The starting design is an 87-residue minibinder that lays two helices and the loops following them against its target, a tail assembly chaperone.

Target sequence: MSDTGYTLKIGDRSWVLADAEETAQAVPARVFRRAARIAQSGESADFAQVEVMFSMLEAAAPVDAVEALEGLPMVRVAEIFRQWMEYKPDGKGASLGE

Starting design: SKEEKVERVVEKLGRFFKIMTEVVVSYLIAEGKIKDEEQLKKVLERVYELQKSTLEMFMKDKEVIEEALKKSRKIQEEVLEEFRKAN

Predicted complex (target, then binder):
């Protein structure tokens, strides 16, 4: 279970997020609809970068995991995003840091 | 190695950027908001700037940022070429 994906823990809850490579092709169109509205209008949108990051996380995580992430400080979400992106599938020695 | 990690992260970001760019463009074409190449180029540049600012906010490694943005530019060239073929 945990050796097949990045494990996200928030409070007493945990989820295994799909690897980014596995989920990118299955992203629902609605996930990037907010990005489309921003790109169309040319208007500045506060936190547009946050919207893009969460769009990527929504591809890998169920709605309740995304809602839990929205309750965390942004520095913690950014760390989680980087850990998820850096996660090596297969799990064999992935945490050695080489 | 660091090089292997950079390549892995850049490949993952590139896949998401490809889908993001294609979905945004397809959605806006379907909504009638992109009707010609000039409008498409404008949208593509805004998508690029959004991807760039997102990377600069959340990624720490400048090599990852630079390489992922190179992939974004290649994706934009592909989207533009596909648009030209359809029109």
């Amino acid at each position: 279970m945990s050796d097949t994906g990045y494990t996200l823990k928030i409070g007493d809850r945990s989820w295994v997020l799909a690897d980014a490579e596995e989920t990118a092709q299955a992203v629902p169109a609605r996930v990037f609809r907010r990005a489309a509205r921003i790109a169309q209008s040319g208007e500045s949108a506060d936190f547009a970068q946050v919207e893009v990051m969460f769009s990527m996380l929504e591809a890998a995580a169920p709605v309740d995991a995304v809602e839990a992430l929205e309750g965390l400080p942004m520095v913690r979400v950014a760390e989680i995003f980087r850990q998820w992106m850096e996660y090596k599938p297969d799990g064999k020695g992935a945490s050695l840091g080489e | 190695s660091k090089e292997e990690k950079v390549e892995r992260v850049v490949e993952k970001l590139g896949r998401f950027f490809k889908i993001m760019t294609e979905v945004v463009v397809s959605y806006l074409i379907a909504e009638g908001k992109i009707k010609d190449e000039e409008q498409l180029k404008k949208v593509l540049e805004r998508v690029y700037e959004l991807q760039k600012s997102t990377l600069e906010m959340f990624m720490k490694d400048k090599e990852v940022i630079e390489e992922a943005l190179k992939k974004s530019r290649k994706i934009q060239e592909e989207v533009l070429e596909e648009f030209r073929k359809a029109n």

All the structures and binding outcomes described here are computed, and none has been measured.

The binder's first helix supplies much of the interface. Near its beginning, Lys12 forms a salt bridge with target Asp19. Further along, Phe16, Ile19, Met20, Val24 and Tyr27 cover a largely nonpolar target surface that includes Ala24, Phe32, Ala36 and Met56. On the binder's second helix, Arg46 hydrogen bonds to the target backbone, Leu50 and Thr54 meet target Val52, and Phe58 settles among target Met53, Met74 and Phe81. Each trial mutates the working design, meaning the best one so far, and is compared with it.

Trial 1 makes L13W/F16Y, and predicted binding is sharply reduced. Binder Leu13 normally rests on target Met85, while Phe16 sits among target Ala20, Ala24, Val27, Met56 and Trp84. The variant has no reliable placement on the target. A bulky indole or an added hydroxyl may be hard to fit into this nonpolar area, though their effects cannot be separated.

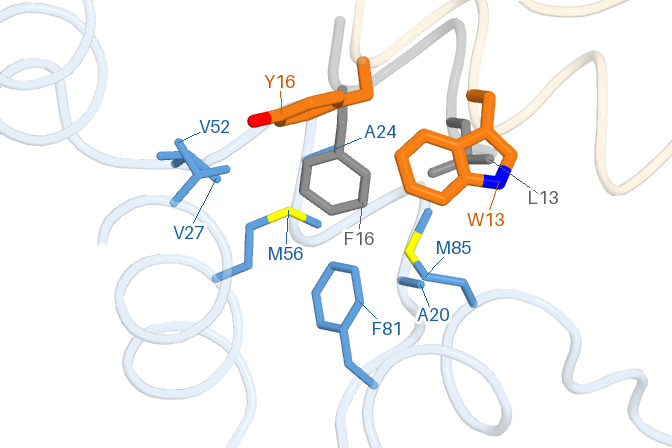
L13W/F16Y, with old side chains in gray, new ones in orange, and target residues including Ala24, Met56 and Met85 in blue. Each close-up shows one of several predicted models, with close polar atoms joined by dashes; the text follows the consensus of the predictions, so the two can differ.

In trial 2, V43M/L50F greatly lowers modelled binding. Binder Val43 only grazes target Ala39, whereas Leu50 fits against target Ala35, Ala48 and Val52. Crowding by the larger, rigid phenylalanine is plausible, but the bound structure is too uncertain to show it, and the methionine may contribute.

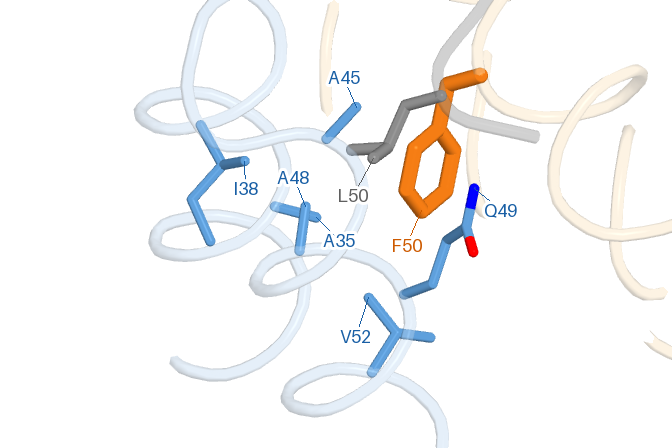
L50F beside target Ala35, Ala48 and Val52.

E11R/F16N, in trial 3, is predicted to weaken binding severely. Binder Glu11 scarcely reaches target Glu21, so the more suspicious change is the swap of Phe16's well-surrounded ring for a small polar amide. With paired mutations and no dependable bound structure, that is only an inference.

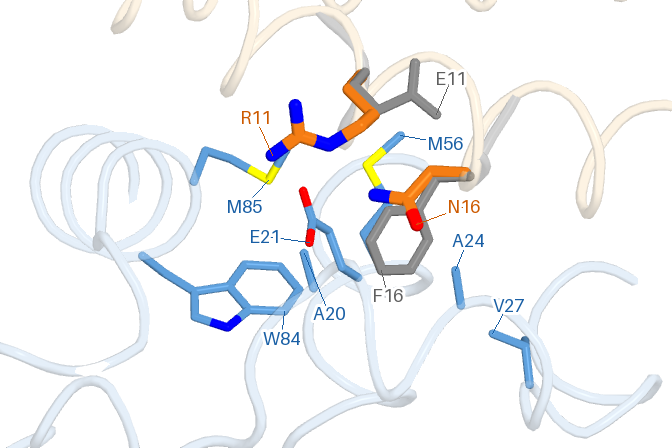
E11R/F16N laid onto the earlier design's pose, near target Glu21, Met56 and Trp84.

After K33H/T54Y in trial 4, computed binding is much weaker. Binder Lys33 ordinarily leans from a loop onto target Gln40, and Thr54 lies against target Gln49 and Val52. The variant finds no clear docking position. Tyrosine may be too large for the threonine's space, although the histidine could also matter.

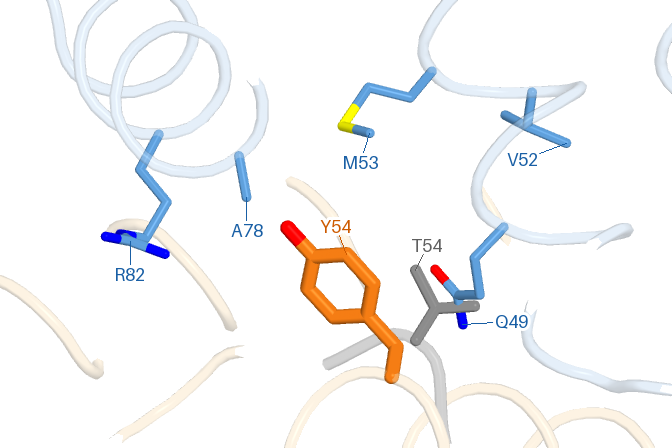
T54Y with target Gln49, Val52 and Met53.

In trial 5, R46L/L50I lowers predicted binding by a wide margin. Binder Arg46 hydrogen bonds to the backbone of target Ala39 and Gln40, something a leucine side chain cannot do. Isoleucine at binder position 50 keeps the hydrophobicity but branches closer to the backbone. Either change could explain why the complex is no longer well defined.

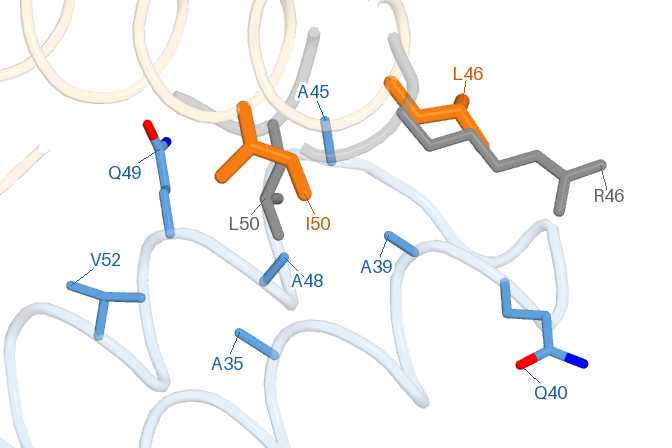
R46L/L50I near target Ala39, Gln40 and Val52.

K2E/L50I, in trial 6, greatly weakens modelled binding. Again the binder's placement is uncertain. Its Lys2 has no lasting contact with the target, which points toward the altered shape at position 50, though an indirect effect of the charge reversal remains possible.

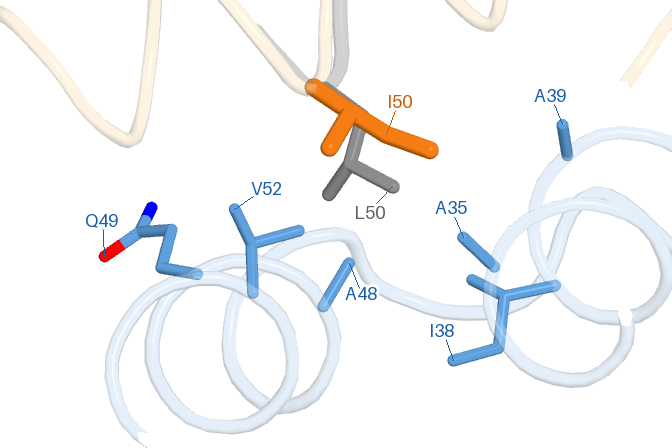
L50I among target Ala35, Ala48 and Val52.

Expected binding after M20Q/L50I, in trial 7, is reduced. Binder Met20 touches target Phe32 and Val52, but glutamine keeps only Phe32. Ile50 stays on target Ala48 and trades Ala35 and Val52 for Ile38 and Ala39, so isoleucine here can still allow a defined complex. Binder Arg46 moves its hydrogen bonding to the backbone of target Glu43, and Phe17 leaves target Met56. Poorer nonpolar packing may be the cost. The starting design remains the working design.

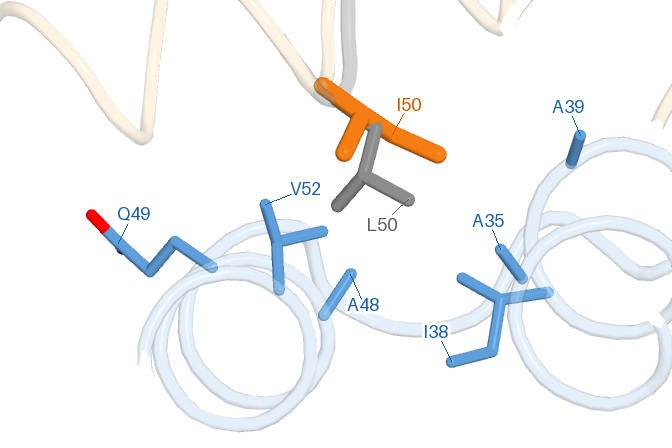
L50I with target Ile38, Ala39, Ala48 and Val52.

In trial 8, R15L/I19L raises predicted binding. Binder Leu15 lies against target Glu21, as the arginine does. Leu19 keeps target Phe32 and exchanges Ala24 for Val27, while binder Phe16 gains target Met85 and Phe58 loses target Phe81. Leucine suits a helix and may fit this surface better, but neither mutation can take the credit alone. Both enter the working design.

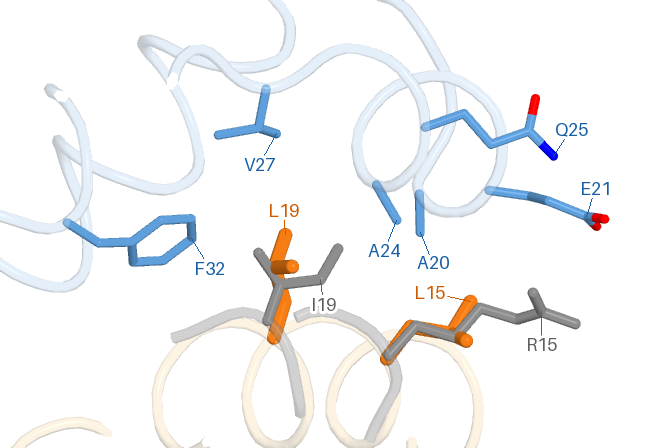
R15L/I19L facing target Glu21, Ala24, Val27 and Phe32.

E11R alone, in trial 9, improves computed binding. Binder Glu11 has no stable partner, whereas arginine reaches target Glu21 and forms a salt bridge. Binder Phe58 also regains target Phe81. Replacing a negative charge with a positive one near an acidic residue probably explains the gain, and E11R is carried forward.

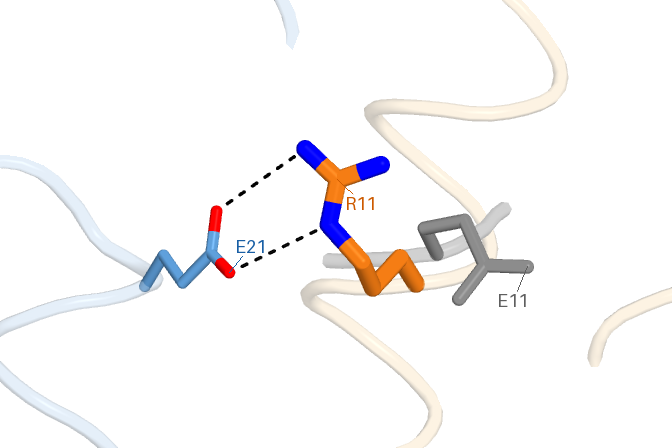
E11R and target Glu21.

With S53Y in trial 10, predicted binding falls. Both serine and tyrosine touch target Gln49, so the larger ring brings no new partner. Elsewhere, binder Arg11 loses its packing against target Glu21. These small shifts do not clearly explain the result, and Ser53 stays.

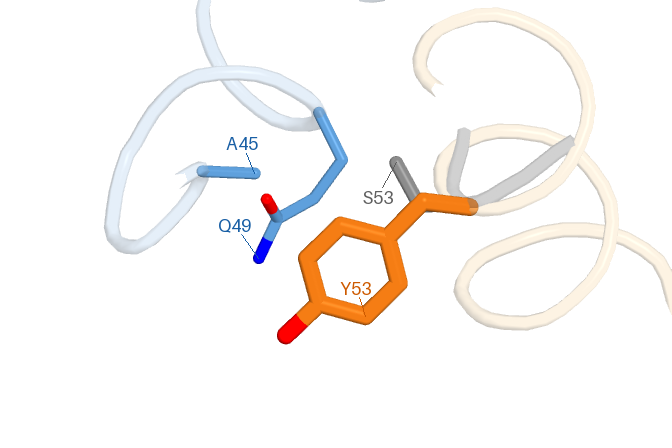
S53Y near target Ala45 and Gln49.

In trial 11, M20Y strongly lowers modelled binding. The tyrosine retains target Phe32 and Val52 and even adds Ala35. However, binder Lys12 loses its salt bridge to target Asp19, Phe17 leaves target Met56, and Leu19 shifts from target Val27 to Ala24. A rigid ring in place of flexible methionine seems to disturb how the whole helix sits, and it is not kept.

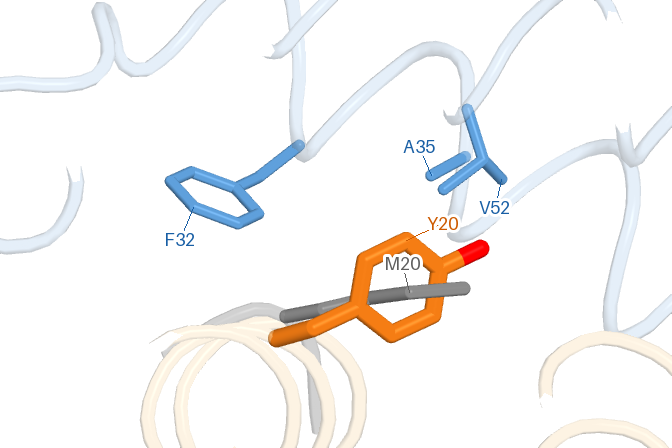
M20Y beside target Phe32, Ala35 and Val52.

Y27N/V47S, in trial 12, is expected to weaken binding greatly. Binder Tyr27 lies across target Arg33 and Ala36, while Val47 just brushes target Ala39. Neither of the smaller, polar replacements holds a contact with the target. Losing the tyrosine's broad surface is the likelier cause, though serine could also destabilize the second helix.

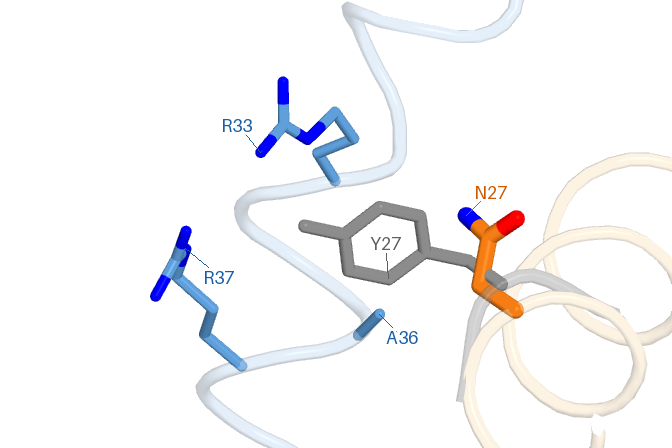
Y27N with target Arg33, Ala36 and Arg37.

Predicted binding after F16N alone, in trial 13, is drastically reduced. In the working design, Phe16 is surrounded by target Ala20, Thr23, Ala24, Met56, Trp84 and Met85. With asparagine, no trustworthy complex emerges, presumably because it is too short and polar to fill that pocket. Since E11R helps by itself, this also suggests that F16N drives the loss in trial 3.

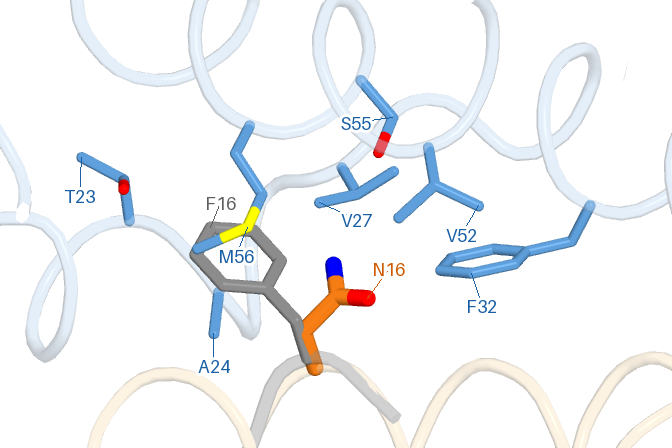
F16N near target Thr23, Ala24 and Met56.

In trial 14, V23Q/M57Q raises computed binding. Binder Gln57 keeps the methionine's contact with target Gln49 and adds a hydrogen bond to it. Gln23 stays on target Ala29 but gives up Phe32, and binder Leu19 moves from target Phe32 to Ala24. The new hydrogen bond is an appealing explanation, although it is not tested separately. Both mutations join the working design.

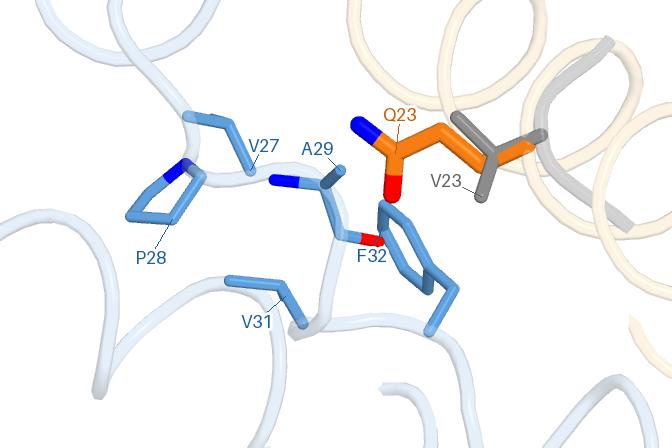
V23Q beside target Ala29 and Phe32.

K5L/L15W, in trial 15, severely weakens predicted binding. Binder position 5 touches target Glu86 either way, but leucine removes a positive charge beside that acid. Trp15 keeps target Glu21 and Ala24, adds Ala20 and hydrogen bonds to Glu21. Meanwhile, binder Lys12 loses target Ala20 and Phe16 loses target Thr23, though other contacts form. The indole may displace its neighbors, but the contacts do not readily account for so large a drop.

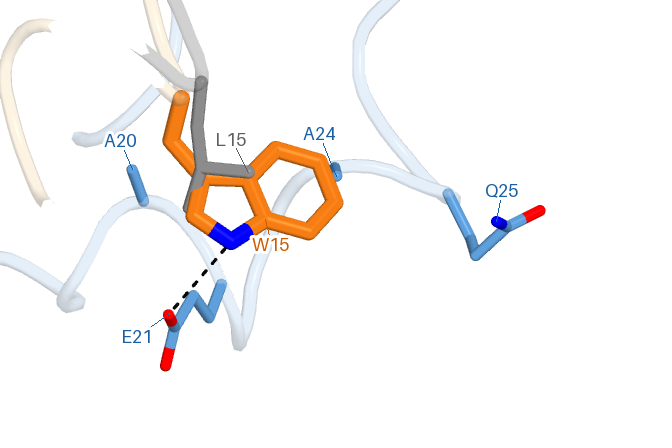
L15W with target Ala20, Glu21 and Ala24.

After V9I/M59W in trial 16, modelled binding is far weaker. Binder Ile9 keeps target Glu86 but loses the valine's contact with Met85. In the binder's loop, Trp59 stays on target Arg82 and swaps Phe81 for Met85. Its neighbors Phe58 and Lys60 lose their packing against target Met74 and Arg82, respectively. The tryptophan may pry at this end of the interface, though V9I could share the blame.

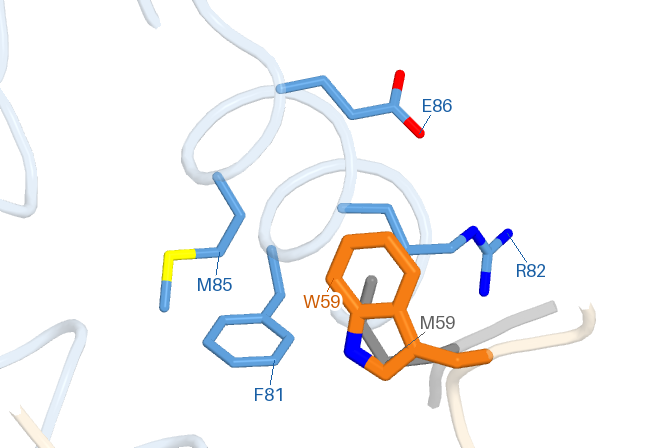
M59W near target Phe81, Arg82 and Met85.

The best design overall is the one from trial 14. It carries E11R/R15L/I19L/V23Q/M57Q, has a confidently modelled interface, and is predicted to bind far better than the starting design.

Final design: SKEEKVERVVRKLGLFFKLMTEQVVSYLIAEGKIKDEEQLKKVLERVYELQKSTLEQFMKDKEVIEEALKKSRKIQEEVLEEFRKAN

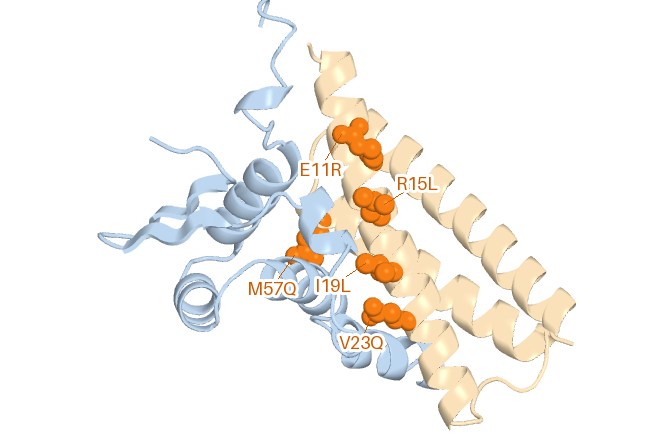
The whole final complex, with the target in pale blue, the binder in pale orange, and side chains that differ from the start as orange spheres.

For this target, the predictions favor a closely fitted nonpolar core. The clearest preferences are phenylalanine at binder position 16, in the pocket lined by target Met56, Trp84 and Met85, and flexible methionine at 20, against target Phe32 and Val52. Paired mutations also support keeping binder Tyr27, Arg46, Leu50 and the compact Thr54, and using leucines at 15 and 19. Binder Phe58 is extensively packed, although no trial changes it.

Around that core, the predictions favor polar side chains with a matching partner: arginine at binder position 11 for target Glu21, and probably glutamine at 57 for target Gln49. They disfavor replacing interface aromatics with small polar residues, and they disfavor adding bulk. Every variant that introduces a larger aromatic side chain fares worse, even when the new ring makes extra contacts of its own.